Mutations in a minibinder against a DUF6916 domain-containing protein

The target is a DUF6916 domain-containing protein from Chloracidobacterium sp.

Target sequence: MDEVNTNLPTLDDFSGQLNSKFHIASETQPSFDAELVEVEQTISNSVQMSFSLIFRAPADTPPAQSLYNVAHPVLGEMLIFLVPIKMNDQGLFFEAVFNKLLLK

Starting binder sequence: NVAELIKYLFEIIKDLLEEVRKASERGRRKLLREIGSLLQTIVELMEKDPKNNEEIKKEYKKAQKEFEEVWEEAFGEFIKERRRKRQ

Backbone model:
Amino acid sequence: MDEVNTNLPTLDDFSGQLNSKFHIASETQPSFDAELVEVEQTISNSVQMSFSLIFRAPADTPPAQSLYNVAHPVLGEMLIFLVPIKMNDQGLFFEAVFNKLLLK
Amino acid sequence: NVAELIKYLFEIIKDLLEEVRKASERGRRKLLREIGSLLQTIVELMEKDPKNNEEIKKEYKKAQKEFEEVWEEAFGEFIKERRRKRQ
Repeated sequence: MDEVNTNLPTLDDFSGQLNSKFHIASETQPSFDAELVEVEQTISNSVQMSFSLIFRAPADTPPAQSLYNVAHPVLGEMLIFLVPIKMNDQGLFFEAVFNKLLLK
Repeated sequence: NVAELIKYLFEIIKDLLEEVRKASERGRRKLLREIGSLLQTIVELMEKDPKNNEEIKKEYKKAQKEFEEVWEEAFGEFIKERRRKRQ
């Protein structure tokens, strides 16, 4: 297992926590819990790897894009820029997109 | 160095934000997704450079505010329609 020396978990780390609950907070808005419902690798080549996460929050969550403090009992604390992308009867869905530069 | 890379990424973000204002609806969503990923990349770079300068933090907040304005134009009606529908 490659040890990732970053403040952000890897794609594999997130995949291992699919369907688990993350605590999401910011300084300007009420905190809430959201479930990680999708992890998708979108780009992979010799220069770049990209993946996205979809979190489902309660439908009454304010639909605000922001840099959130995200906490998970296994993955620890991280800073994630989340953008609301849809809302339906199941909840309010946020997306995070990550790009990892593999080479300079 | 890291600070120069961050400044370059901010310039790309500014250019993309201008493109969002000119783009079709479909184009706006794609551009906003890319901008969001760049903002995430900047956060990751800032975390690797402890005691980073306040200028970069101020620039990030400015970019985030501009993103919010453009995002509301591109997605705000969709979110409002969902809430009006039945709630």

All structures and binding effects described here are computed estimates, and none has been tested by experiment.

(1) The starting design serves as the template, the best design so far, on which a mutant is built and against which it is compared. This mutant has tyrosine in place of Trp71, a helix 3 residue that rests on target Gln65, Val83 and Pro84. Predicted binding stays put. Tyrosine loses Gln65, keeps Val83 and Pro84, and hydrogen-bonds to the Pro84 backbone. The polar contact may offset the smaller ring. The template is unchanged.

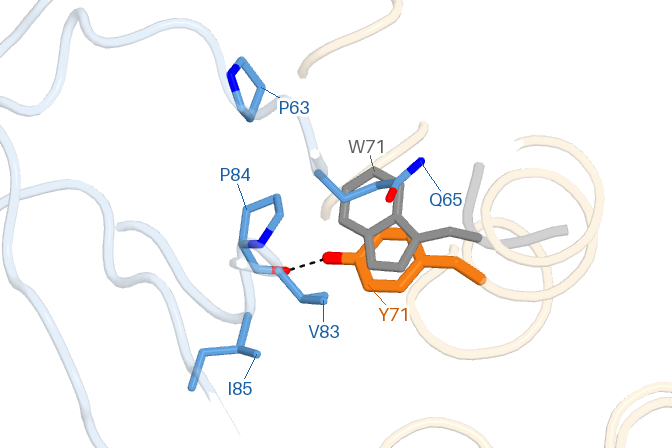
Tyrosine (orange) in place of binder Trp71 (gray), with target residues in blue, including Gln65, Val83 and Pro84. These views use one predicted model apiece and draw its polar contacts as dashes; the text goes by what most predictions agree on, which may be fewer bonds.

(2) Arginine is put in place of Glu47, which lies on helix 2 and only grazes target Leu79. Modeled binding resembles that of the template. Arginine makes the same marginal contact, while binder Arg82 slips off target Met87. The tolerance of a charge reversal suggests that charge matters little here. Glu47 is retained.

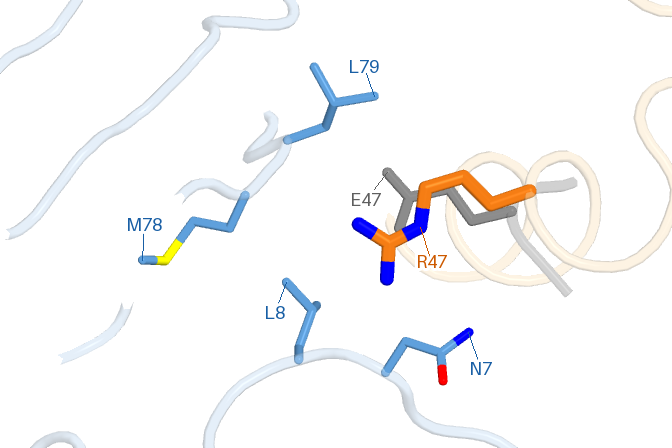
Arginine in place of binder Glu47, near target Leu8, Met78 and Leu79.

(3) The mutation is lysine in place of Gln64, a helix 3 residue lying against target Phe81. The predicted verdict is a severely impaired binder. No reliable bound arrangement emerges, so the lysine's contacts are unknown. A longer, charged side chain may be hard to accommodate beside the aromatic ring. The mutation is dropped.

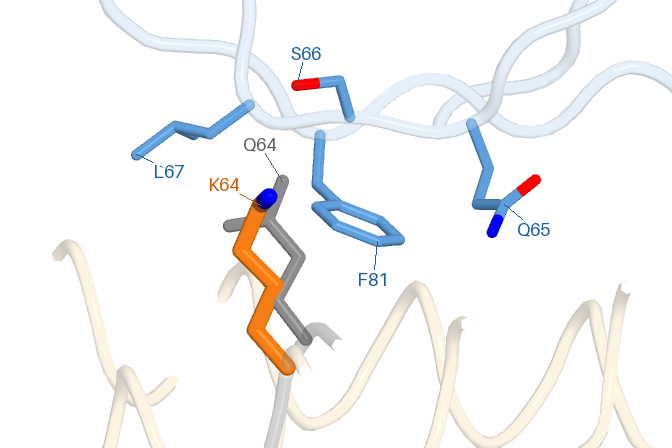
Lysine in place of binder Gln64, with target Gln65, Leu67 and Phe81.

(4) Valine is introduced in place of Gln40. From helix 2, this glutamine hydrogen-bonds to the backbone of target Leu79 and Phe81 and leans on Phe98. Under this mutation, computed binding is far worse, and the binder cannot be placed with confidence. Valine is short and has no polar side-chain group, so it probably leaves the backbone of this target strand without a partner. The template keeps Gln40.

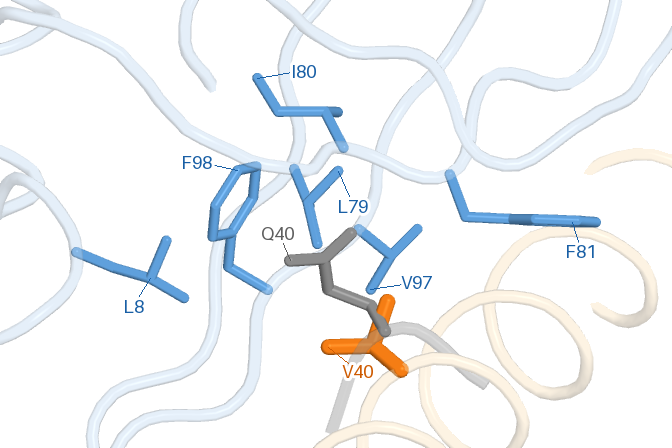
Valine in place of binder Gln40, with target Leu79, Phe81 and Phe98.

(5) This mutant combines threonine in place of Glu44 with tyrosine in place of Ile79. Glu44, on helix 2, forms a salt bridge with target Lys100, and Ile79, on helix 3, touches target Pro63. The pair looks like a step backward in the prediction. Thr44 contacts and hydrogen-bonds to target Asn5. Tyr79 spreads over target Pro63, Lys86, Met87 and Leu92 and bonds to the backbone of Ile85 and Lys86. The lost salt bridge may outweigh these additions, or the ring may fit poorly, but the two effects cannot be separated. Neither mutation is kept.

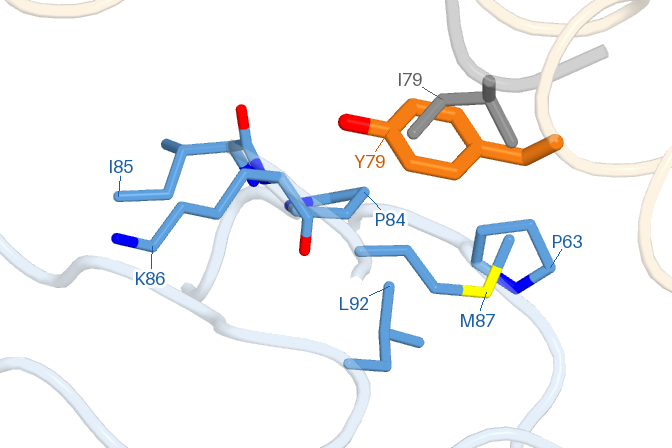
Tyrosine in place of binder Ile79, with target Pro63, Ile85, Lys86, Met87 and Leu92.

(6) Tyrosine is placed in helix 3 in place of Phe75, which has no persistent contact with the target. Predicted binding goes up. Tyr75 settles against target Ile85, binder Trp71 gains a hydrogen bond to the target's Pro84 backbone, and binder Phe78 reaches target Leu92. The added hydroxyl has no evident hydrogen-bond partner on the target, so the benefit may come from better seating of this stretch of helix. This mutant becomes the template.

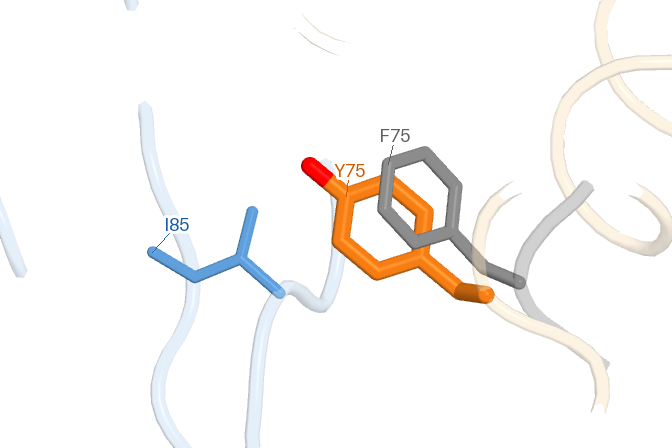
Tyrosine in place of binder Phe75, beside target Ile85.

(7) The mutation is valine in place of Phe78, whose ring extends from helix 3 over target Pro84, Lys86, Met87 and Leu92. Modeled binding surpasses that of the template. Valine itself makes no lasting target contact, but binder Ile79 gains target Pro84 and Ile85, and binder Trp71 exchanges target Val83 for Pro63. Binder Arg82 loses its hydrogen bonds to the backbone of target Ala59 and Thr61. Removing the bulky ring plausibly lets its neighbors fit more closely. Val78 joins Tyr75 in the template.

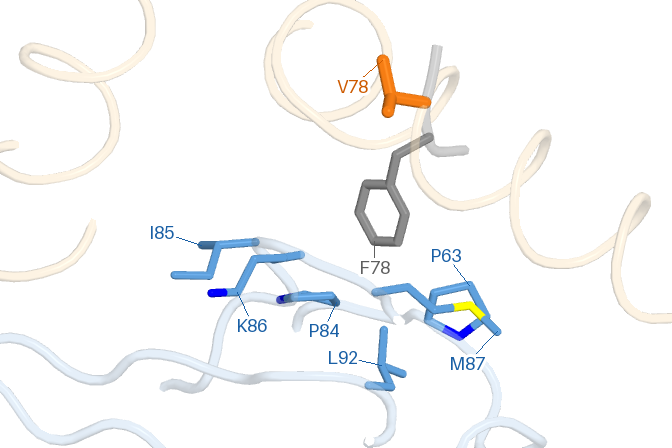
Valine in place of binder Phe78, with target Pro84, Lys86, Met87 and Leu92.

(8) This mutant carries histidine in place of Thr41, a helix 2 residue that just brushes target Asn99. The computed verdict is an equivalent binder. Histidine finds no stable partner on the target, which suggests that the position is peripheral. The template is unchanged.

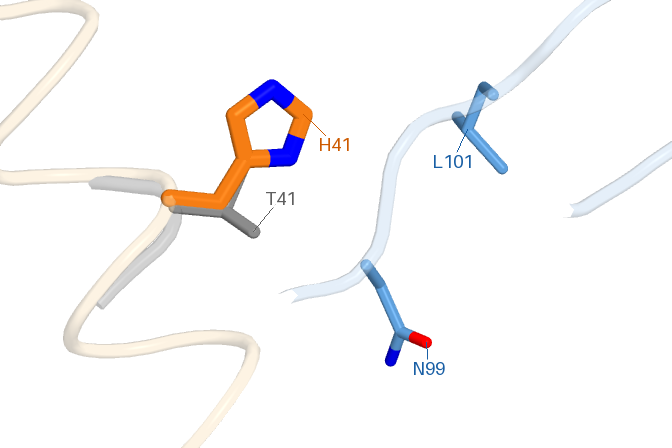
Histidine in place of binder Thr41, near target Asn99 and Leu101.

(9) Glutamate is put in place of Arg83 on helix 3. The arginine hydrogen-bonds to the backbone of target loop residues Asp60 and Thr61 and lies against Asp60 and Met87. Under this mutation, binding is predicted to be worse. Glu83 holds none of these contacts. It is shorter, cannot donate hydrogen bonds to backbone carbonyls, and may be repelled by target Asp60. Arg83 is retained.

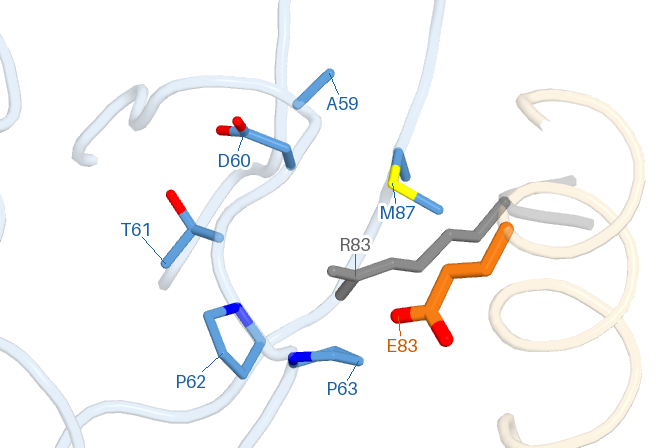
Glutamate in place of binder Arg83, with target Asp60, Thr61 and Met87.

(10) Two helix 3 mutations are combined, threonine in place of Tyr60 and aspartate in place of Glu68. Tyr60 covers target Leu67, whereas Glu68 only skims target Gln65. In the model this mutant looks like a large step backward, and its docking is uncertain. Loss of the aromatic cover on target Leu67 is a plausible cause, although aspartate also favors helices less than glutamate does and neither mutation is tested alone. Both are dropped.

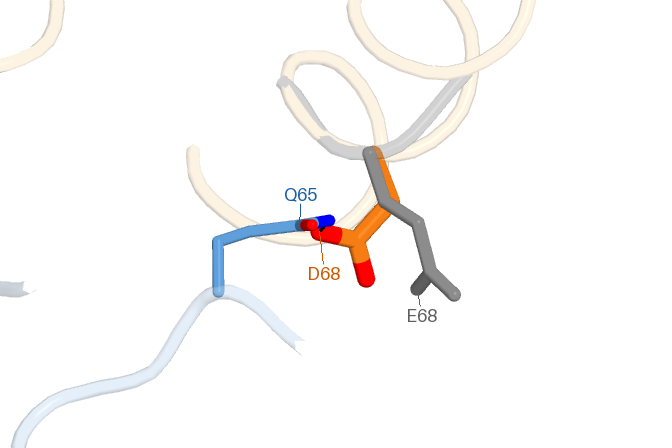
Aspartate in place of binder Glu68, beside target Gln65.

(11) Valine is introduced in place of Arg33, which reaches from helix 2 to lie against target Glu95 and form a salt bridge with it. Predicted binding falls sharply. Val33 touches target Val83, Glu95 and Val97, and binder Arg29 picks up target Ile85. On helix 3, Trp71 and Arg83 lose their hydrogen bonds to the target backbone at Pro84 and Thr61, respectively, and binder Ile79 leaves target Ile85. Nonpolar contact apparently cannot replace the charge pair, and the target's carboxylate may be left covered but uncompensated. Arg33 stays.

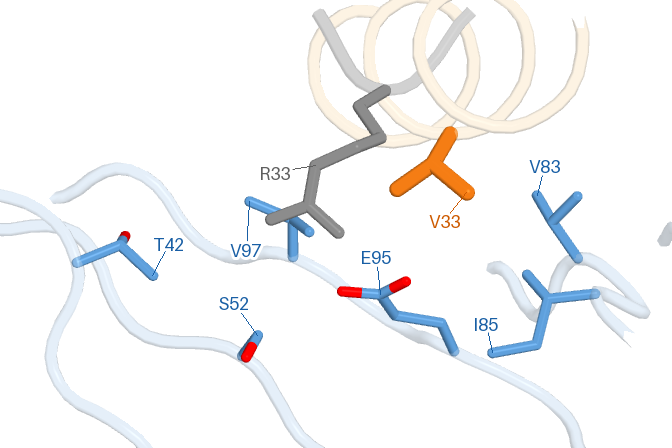
Valine in place of binder Arg33, with target Val83, Glu95 and Val97.

(12) This mutant has isoleucine in place of Gln40, the helix 2 residue that bonds to the backbone of target Leu79 and Phe81 and touches Phe98. Computed binding trails far behind that of the template, with no dependable binding mode. Isoleucine offers more nonpolar surface than valine yet fares similarly, which points to the missing amide more than to missing bulk. The mutation is not kept.

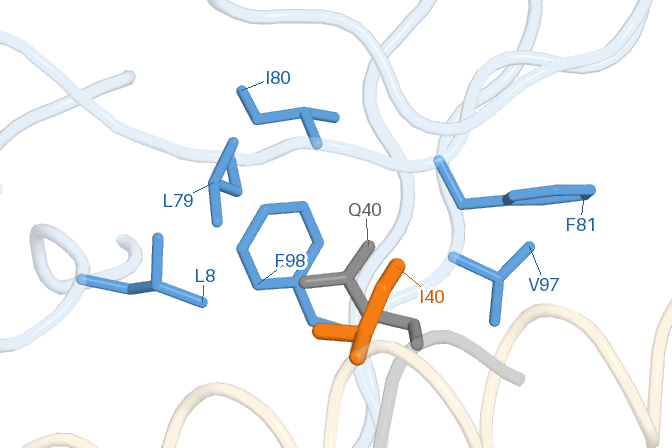
Isoleucine in place of binder Gln40, with target Leu79, Ile80, Phe81 and Phe98.

(13) Glycine in place of Ser37 is paired with asparagine in place of Gln64. Ser37, on helix 2, touches target Val97 and hydrogen-bonds to Asn99, while Gln64, on helix 3, rests on target Phe81. The predicted verdict is an improved binder. Gly37 retains only faint contact with target Val97 and Asn99. Asn64 leaves target Phe81 and hydrogen-bonds to Gln65 through both side-chain and backbone interactions. A short, neutral amide may suit a site where lysine fares badly, and glycine may let helix 2 approach more closely, but the credit cannot be assigned to either. Both mutations enter the template.

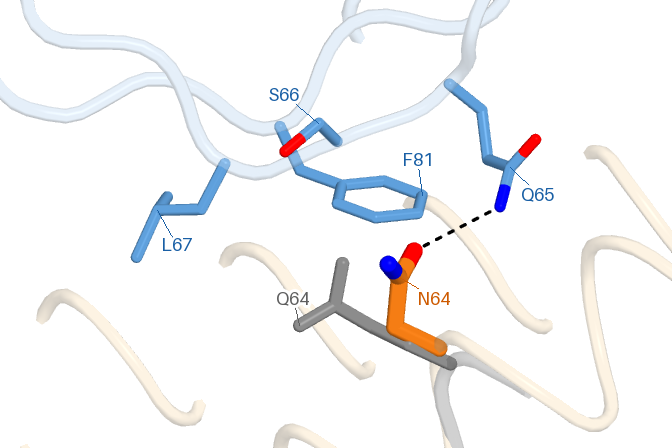
Asparagine in place of binder Gln64, with target Gln65, Leu67 and Phe81.

(14) The mutations are phenylalanine in place of Leu39 and glutamate in place of Arg83. Leu39, on helix 2, sits against target Phe81. Arg83 now bonds to the backbone of target Ala59 and Thr61 and touches Asp60 and Met87. Under the pair, modeled binding is much worse. Phe39 still meets target Phe81, but Glu83 again disengages. Binder Asn64 trades its side-chain bond to target Gln65 for contact with Phe81, and binder Arg82 gains packing on target Met87. Binder Tyr75 and Ile79 lose target Ile85 and Pro84, respectively. Glu83 is already unfavorable alone on an earlier template, and the larger ring at position 39 may add crowding. Neither is kept.

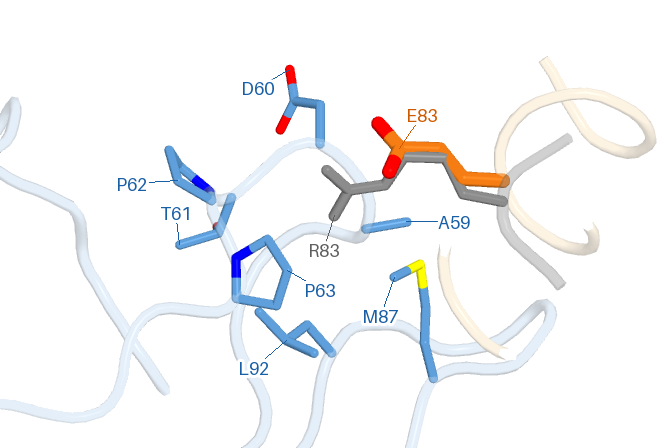
Glutamate in place of binder Arg83, with target Ala59, Asp60, Thr61 and Met87.

(15) This mutant has leucine in place of Glu47 and leucine in place of Arg82. In the current template Glu47 lies against target Leu79, and Arg82, on helix 3, hydrogen-bonds to the backbone of target Met87. By prediction, the combination is about neutral. Leu47 keeps the contact with target Leu79, and Leu82 rests on target Met87, which binder Ile79 no longer touches. Nonpolar packing may make up for the lost hydrogen bond, though opposing effects of the two mutations cannot be excluded. The template is unchanged.

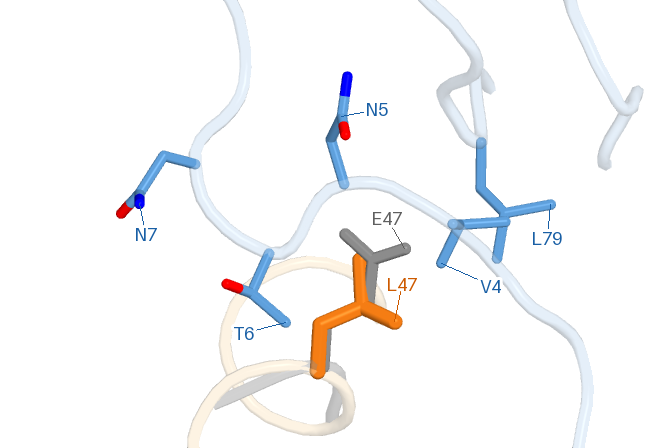
Leucine in place of binder Glu47, with target Asn5, Thr6 and Leu79.

(16) Arginine is put in place of Gln40, which still bonds to the backbone of target Leu79 and Phe81 beside Phe98. Expected binding drops steeply, and the model settles on no trustworthy complex. Arginine can donate hydrogen bonds, but it is long, charged and unable to accept them through its side chain. Together with the valine and isoleucine mutants, this suggests that the site needs both the length and the donor-acceptor pairing of glutamine. Gln40 is retained.

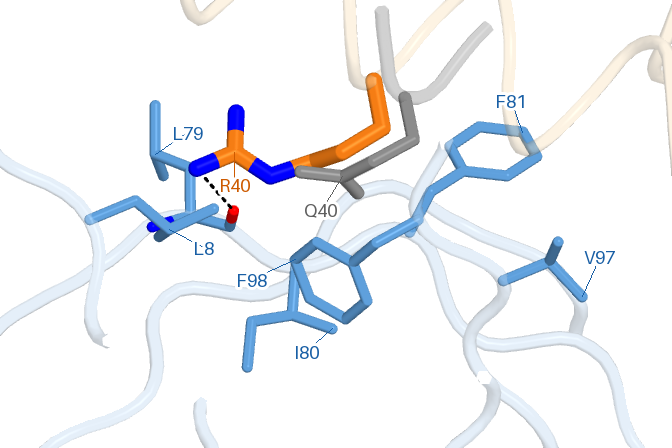
Arginine in place of binder Gln40, with target Leu79, Phe81 and Phe98.

(17) The mutation is proline in place of Lys51, in the binder loop between helices 2 and 3, with no regular target contact. Computed binding trails that of the template. Proline also stays clear of the target, so contacts do not explain the decline. Its rigid backbone might disturb the loop that positions the two helices. The mutation is dropped.

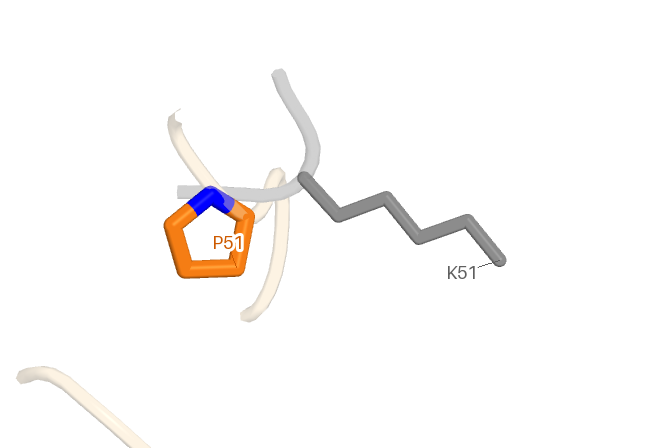
Proline in place of binder Lys51, with no target residue close enough to be drawn.

(18) Valine in place of Arg33 is combined with leucine in place of Arg86. Arg33 forms the salt bridge with target Glu95, and Arg86, at the end of helix 3, touches target Met87. The modeled verdict is a greatly impaired binder. Val33 contacts target Glu95 and Val97 without a charge pair, and Leu86 moves to target Asn88 and Asp89. Binder Glu47 loses target Leu79, and binder Asn64 loses its hydrogen bonds to target Gln65. Val33 alone causes a large predicted loss on an earlier template and is the likelier cause here. Neither mutation is kept.

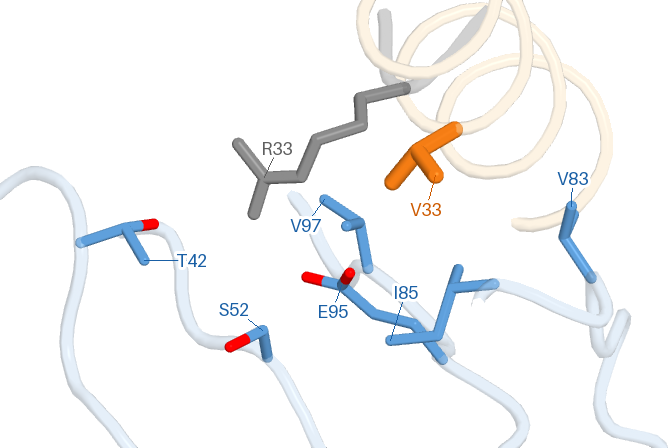
Valine in place of binder Arg33, with target Glu95 and Val97.

(19) This mutant has tyrosine in place of Arg86, the helix 3 residue resting on target Met87. Under this mutation, predicted binding is essentially unaffected. Like leucine, tyrosine shifts to target Asn88 and Asp89. The end of the helix appears able to exchange one contact for another at little cost, which supports Val33 as the main liability in mutant 18. The template is unchanged.

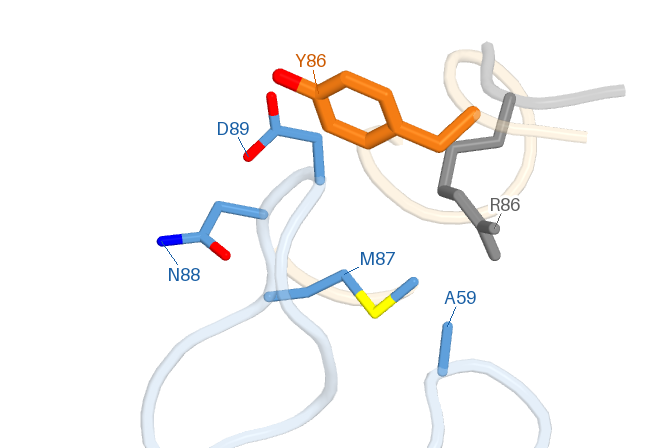
Tyrosine in place of binder Arg86, with target Met87, Asn88 and Asp89.

The best design overall is mutant 13, which carries glycine in place of Ser37, asparagine in place of Gln64, tyrosine in place of Phe75 and valine in place of Phe78. It is predicted to bind far better than the starting design, and its interface is modeled with confidence.

Final binder sequence: NVAELIKYLFEIIKDLLEEVRKASERGRRKLLREIGGLLQTIVELMEKDPKNNEEIKKEYKKANKEFEEVWEEAYGEVIKERRRKRQ

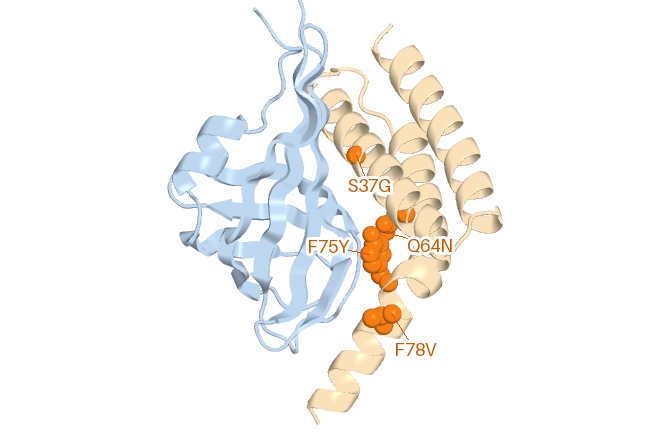
The final complex, with the target in pale blue, the binder in pale orange and the side chains that differ from the start as orange spheres.

The predictions favor a binder that combines precise polar contacts with a well-fitted nonpolar face. On helix 2, the clearest preferences are glutamine at position 40, bonded to the backbone of target Leu79 and Phe81, and arginine at position 33, paired with target Glu95. Glu44 opposite target Lys100 also seems worth keeping, although it is changed only in a double mutant. Binder Leu39, Val43, Tyr60 and Phe67 cover the target patch formed by Leu67, Leu79, Phe81 and Val83.

On helix 3, the models favor an aromatic residue at position 71 against target Pro84, tyrosine at 75 against target Ile85, and a small side chain at 78 that appears to leave room for binder Ile79. Arginine at 83 suits the backbone of the target loop around Asp60. Asparagine at 64, bonded to target Gln65, is favored in combination with glycine at 37. Binder positions 41, 47 and 86 tolerate change, as does 82 in the one pairing examined.

The predictions argue against branched nonpolar residues or arginine at binder position 40, valine at 33, lysine at 64, glutamate at 83 and proline at 51. They also caution against judging a side chain by how much of the target it touches, since modeled binding improves when the extensively engaged Phe78 of the binder is reduced to valine.